# Mutating a helical minibinder against MraZ

The binder covered a largely hydrophobic helical surface of MraZ, a transcriptional regulator from Bifidobacteriaceae, along with an adjoining polar strand and loop. All structures and binding effects here were computed rather than measured, and could be mistaken.

Target sequence: MVEPSDVHGEGDRGASSVSVQPPERAAFDSTVGQSAETEGLPLLLGTYAPKIDIKGRVALPAKMRAQLGSGLVISRGQERCVYLLPHSEFRRMAARIQHISVGNKAARNYLRVFLSGAVDQEPDKQGRVLVPQMLRDYASLGDDIVVIGVGTRAEIWNRQAWESYLQAQEQGYSDIADDVLQDMDW

Starting binder, 64 residues: SPREEAERLLERFLALFAEYDEYQRRLDNDDDGDDDEERERIQRILDALWNAMWNILFAIDDLL

The binder's first helix lay along target I100, A107 and Y110. Its second ran from the target's R76–R80 segment across F114 to M93 and R96.

## L14A and N51D

Binder L14 rested on target A107 and Y110, while N51 hydrogen-bonded to target Q78 and E79. The predicted verdict was a severely impaired binder. The pose shifted, with A14 only grazing target A106 and D51 forming salt bridges to R76 and R80. These apparently could not offset the lost hydrogen bonds and packing, including binder F13's hold on target L111 and F114.

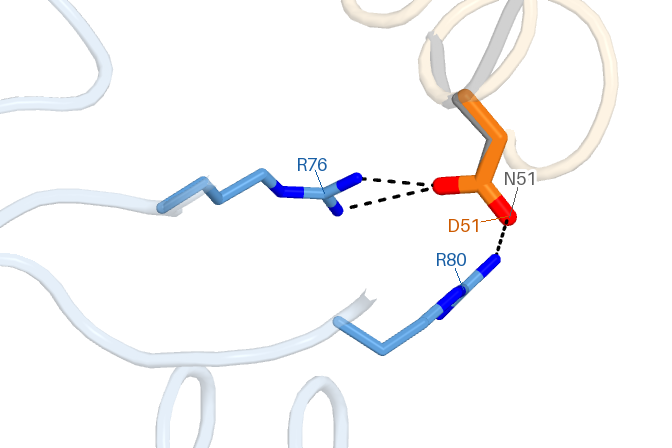
N51D near target R76 and R80, with the old binder overlaid on the new pose (old side chain gray, new orange, target blue). Each close-up shows one of several predicted models, with close polar atoms joined by dashes; the text follows the consensus of the predictions, so the two can differ.

## W50Q and N51Q

Binder W50 lay against target R76 and F114 and hydrogen-bonded to the R76 and G77 backbone, while N51 engaged target Q78 and E79. Per the model, this pair probably lowered affinity sharply. No reliable pose emerged. Losing the indole, which supplied both packing and hydrogen bonding, was a plausible cause, though N51Q may have contributed.

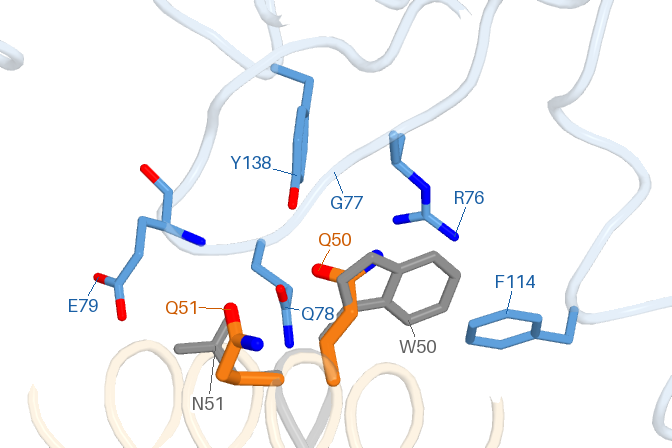
W50Q and N51Q overlaid on the earlier pose, near target R76, G77, Q78, E79 and F114.

## L14V and N55S

Binder L14 contacted target A107 and Y110, and N55, on the second helix, hydrogen-bonded to target Q78. This candidate was predicted to bind more tightly than the start and became the working design. V14 kept both partners and added target A106, S55 retained the hydrogen bond, and binder F13 gained target Y110. The compact valine may have seated the helix better, but neither mutation was tested alone.

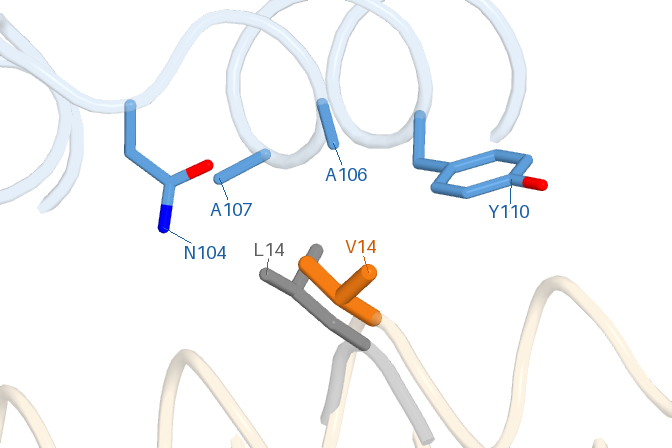
L14V among target N104, A106, A107 and Y110.

## D61N and L64F

Near the binder's C-terminus, D61 touched target M93 and formed a salt bridge with R96, while L64 leaned on target R96 and I100. The computed verdict was a much poorer binder. The complex could not be placed with confidence, leaving no contacts to explain the drop.

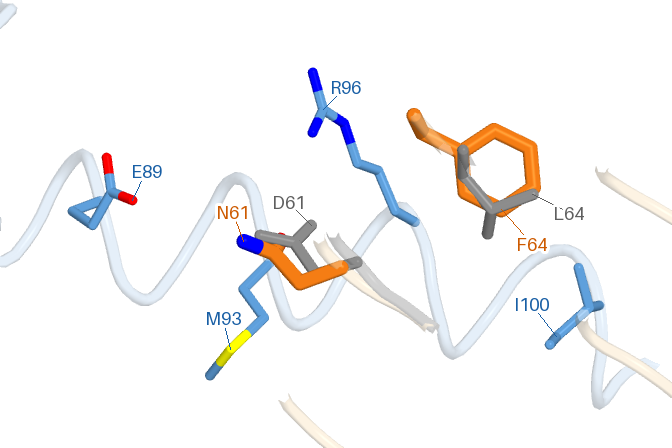
D61N and L64F overlaid on the earlier pose, near target M93, R96 and I100.

## A6N and L10F

On the first helix, binder A6 grazed target I100, and L10 nestled against target I100, S101 and A107. The model suggested that these mutations lowered affinity. In a shifted pose, N6 met target I100 and F10 reached I97, I100 and A107. The added bulk at one or both positions may have displaced the helix.

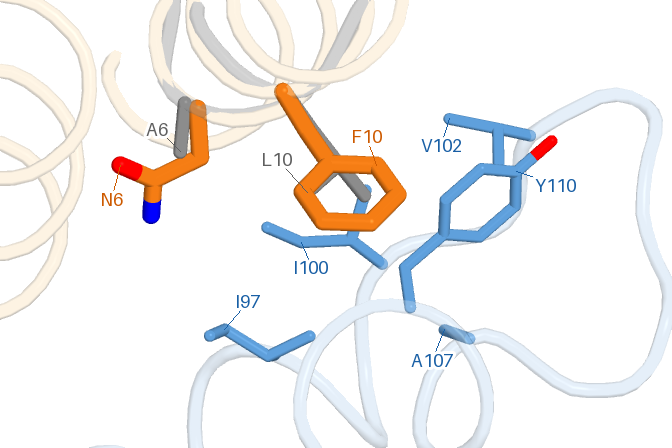
A6N and L10F near target I97, I100 and A107, with the old binder overlaid on the new pose.

## L10I and L64Y

Binder L10 sat against target I100, S101 and A107, and L64 against target R96 and I100. Predicted binding was about as tight as the working design's, so neither mutation was kept. I10 retained only S101, while Y64 kept both partners. Preserving hydrophobic character may have been enough.

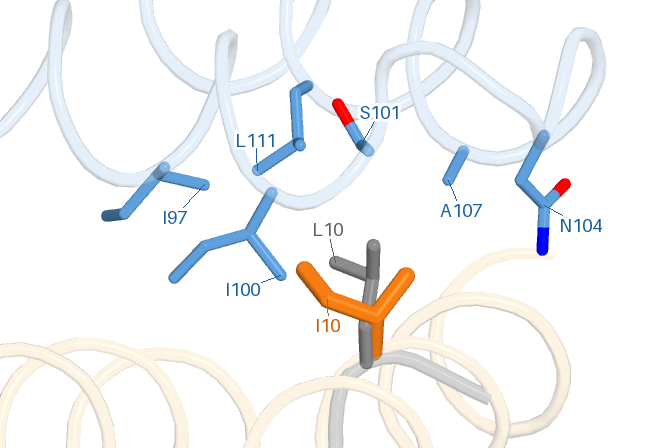
L10I near target I100, S101 and A107.

## D21V and L64Y

Binder D21 only brushed target Y110, and L64 covered target R96 and I100. The modelled verdict was an equivalent binder, and the working design stood. V21 made no lasting contact and Y64 lay on target R96, suggesting tolerant positions at the rim.

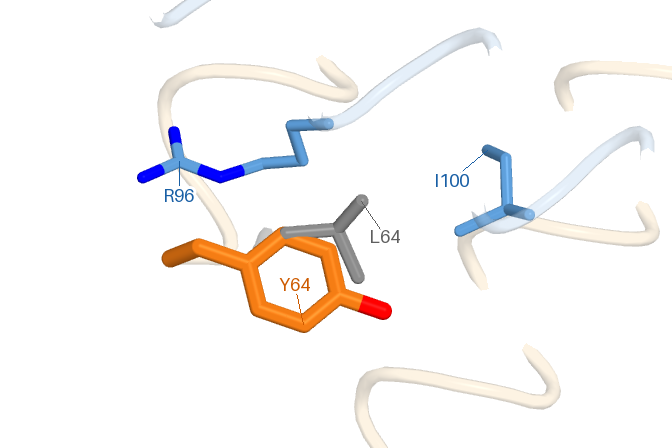
L64Y beside target R96 and I100.

## F13S and D47V

Binder F13 pressed against target Y110, L111 and F114, and D47 formed a salt bridge with target R80. According to the model, affinity probably fell steeply. The binder moved: S13 hydrogen-bonded to target Y110, V47 touched M134, and binder Y20 and W50 lost their hydrogen bonds to target R76. A small hydroxyl was probably a poor substitute for a ring on this hydrophobic patch, although the salt bridge disappeared too.

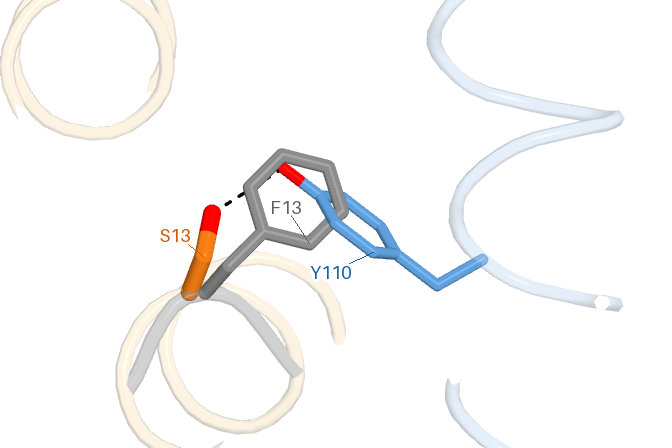
F13S beside target Y110, with the old binder overlaid on the new pose.

## A6V and F17L

Binder A6 skimmed target I100, while F17, farther along the first helix, spanned target Y110, V113 and F114. This candidate was predicted to bind far less tightly than the working design. L17 found no steady partner, and V6 contacted target I100 as binder R3 and L10 lost it. Crowding at position 6, the change at 17, or both could have been responsible.

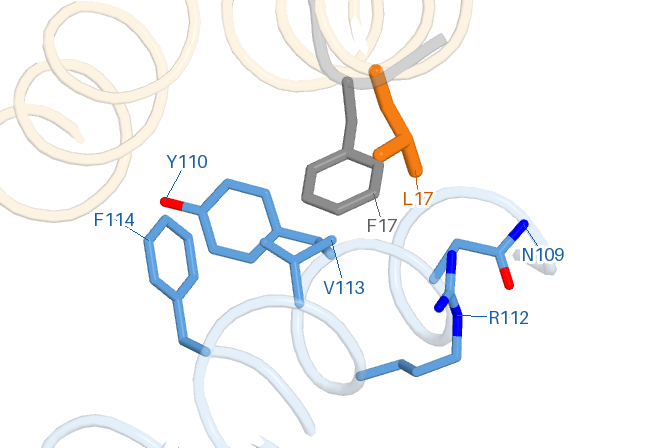
F17L near target Y110, V113 and F114.

## A6W and D61F

Binder A6 lay just within reach of target I100, and D61 engaged target M93 and R96. The prediction was a badly impaired binder. Without a dependable pose, crowding by the new aromatic rings remained only a guess.

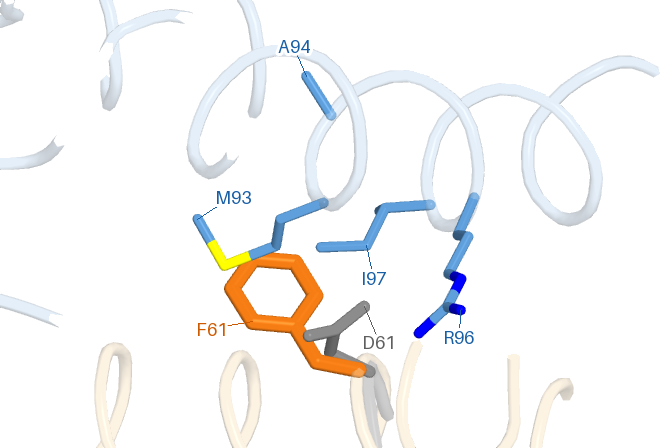
D61F overlaid on the earlier pose, near target M93, R96 and I97.

## E7Y and F17A

Binder E7 had no stable contact, whereas F17 touched target Y110, V113 and F114. Per the model, the pair probably boosted affinity, and it joined L14V and N55S in the working design. Y7 settled on target I100, which binder R3 released, and A17 kept only Y110. The new aromatic packing may have supplied the gain, or alanine may have eased the fit. In this combination, the ring at 17 was dispensable.

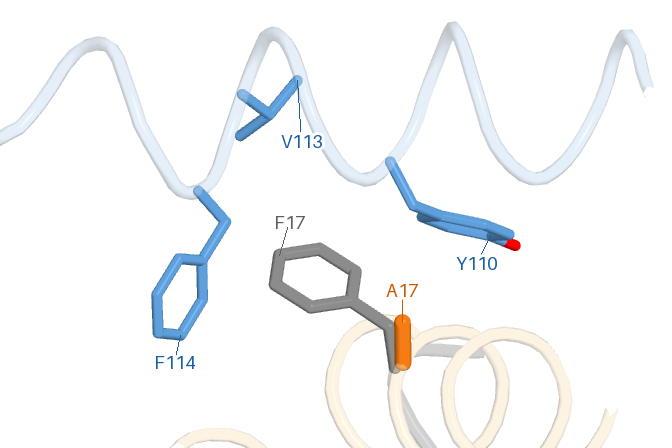
F17A facing target Y110, V113 and F114.

## A18E and D36P

Binder A18 touched target Y110, and D36, early in the second helix, had no steady target partner. Binding was expected to be about as tight as before, and neither mutation was retained. E18 still met Y110 and P36 stayed uninvolved. Proline often suits the start of a helix, which may explain its tolerance.

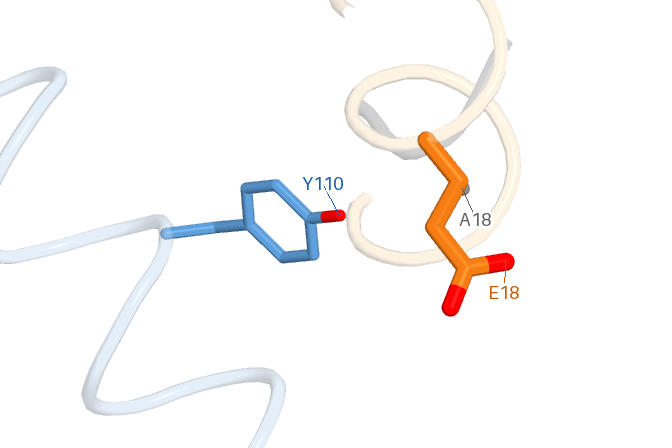
A18E beside target Y110.

## D31V and D61S

Binder loop residue D31 made no persistent target contact. D61 touched target M93 and held R96 through a salt bridge and a backbone hydrogen bond. The computed verdict was an equivalent binder, leaving the working design unchanged. S61 lost only the salt bridge, perhaps offset by new packing of binder W54 on target M93 and binder I60 on target I97 and I100. Charge loss alone therefore seemed unlikely to explain the candidates carrying D61N or D61F.

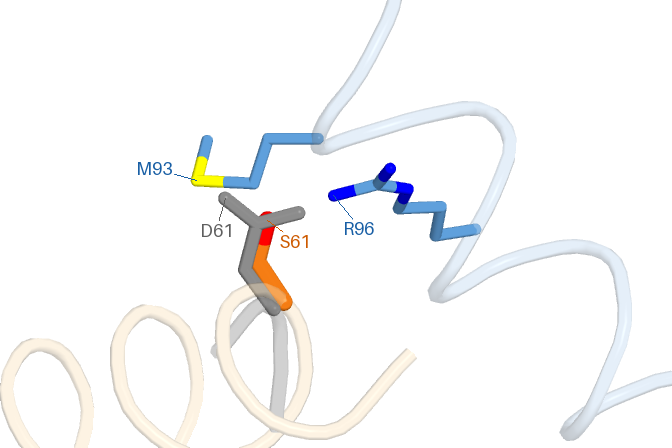
D61S beside target M93 and R96.

## A18E and D31V

Binder A18 bordered target Y110, while D31 lacked a regular partner. The model indicated little change in affinity, and the pair was not adopted. E18 kept the tyrosine contact, presumably through its methylene groups, and V31 remained unengaged.

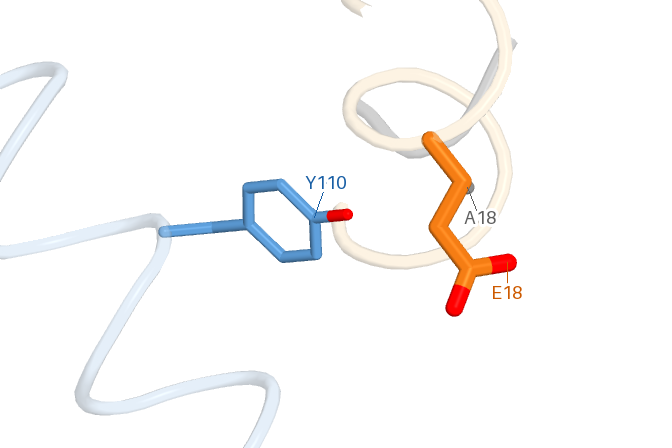
A18E next to target Y110.

## Y7F and A18G

Binder Y7 rested on target I100, and A18 on target Y110. This candidate was predicted to bind about as tightly as the working design, which stayed in place. F7 preserved the I100 contact, while G18 scarcely reached Y110. Neither the hydroxyl at 7 nor the methyl at 18 seemed essential.

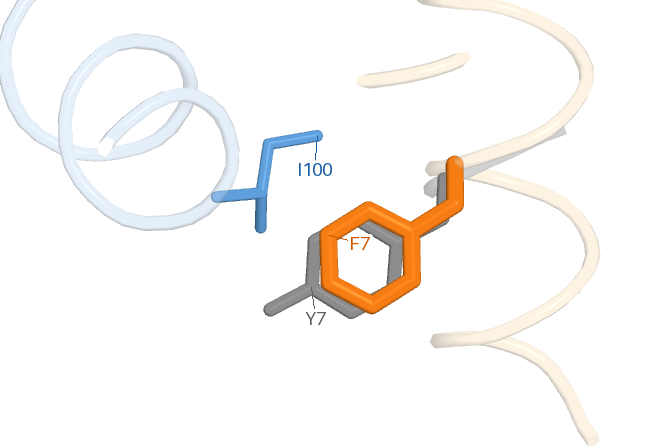
Y7F against target I100.

## The design with E7Y, L14V, F17A and N55S

The best design overall had a confidently modelled interface and was predicted to bind better than the start.

Final sequence: SPREEAYRLLERFVALAAEYDEYQRRLDNDDDGDDDEERERIQRILDALWNAMWSILFAIDDLL

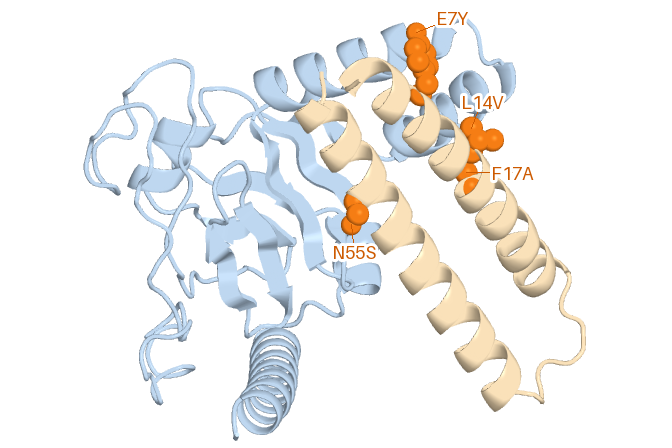
The final complex, with the target pale blue, the binder pale orange and the mutated side chains as orange spheres.

## What MraZ wants from a binder

On the first helix, the predictions favored hydrophobic side chains of the appropriate size: an aromatic at 7 against target I100, leucine or isoleucine at 10, phenylalanine at 13 against target Y110, L111 and F114, and valine at 14. Alanine sufficed at 17 alongside Y7.

On the second helix, they favored keeping D47, W50 and N51 for their polar contacts with target R76–R80, with serine at 55 hydrogen-bonding to Q78. Binder W54 and L57 covered target F114, and F58 met target Y83 and M93, although these three were never varied. Binder positions 18, 21, 31 and 36 tolerated the substitutions tried, while 61 accepted serine and 64 tyrosine.

The predictions argued against enlarging binder A6, shrinking F13, replacing W50 or N51, or combining D61N with L64F. Because every mutation came paired with another, each single-position preference remains an inference.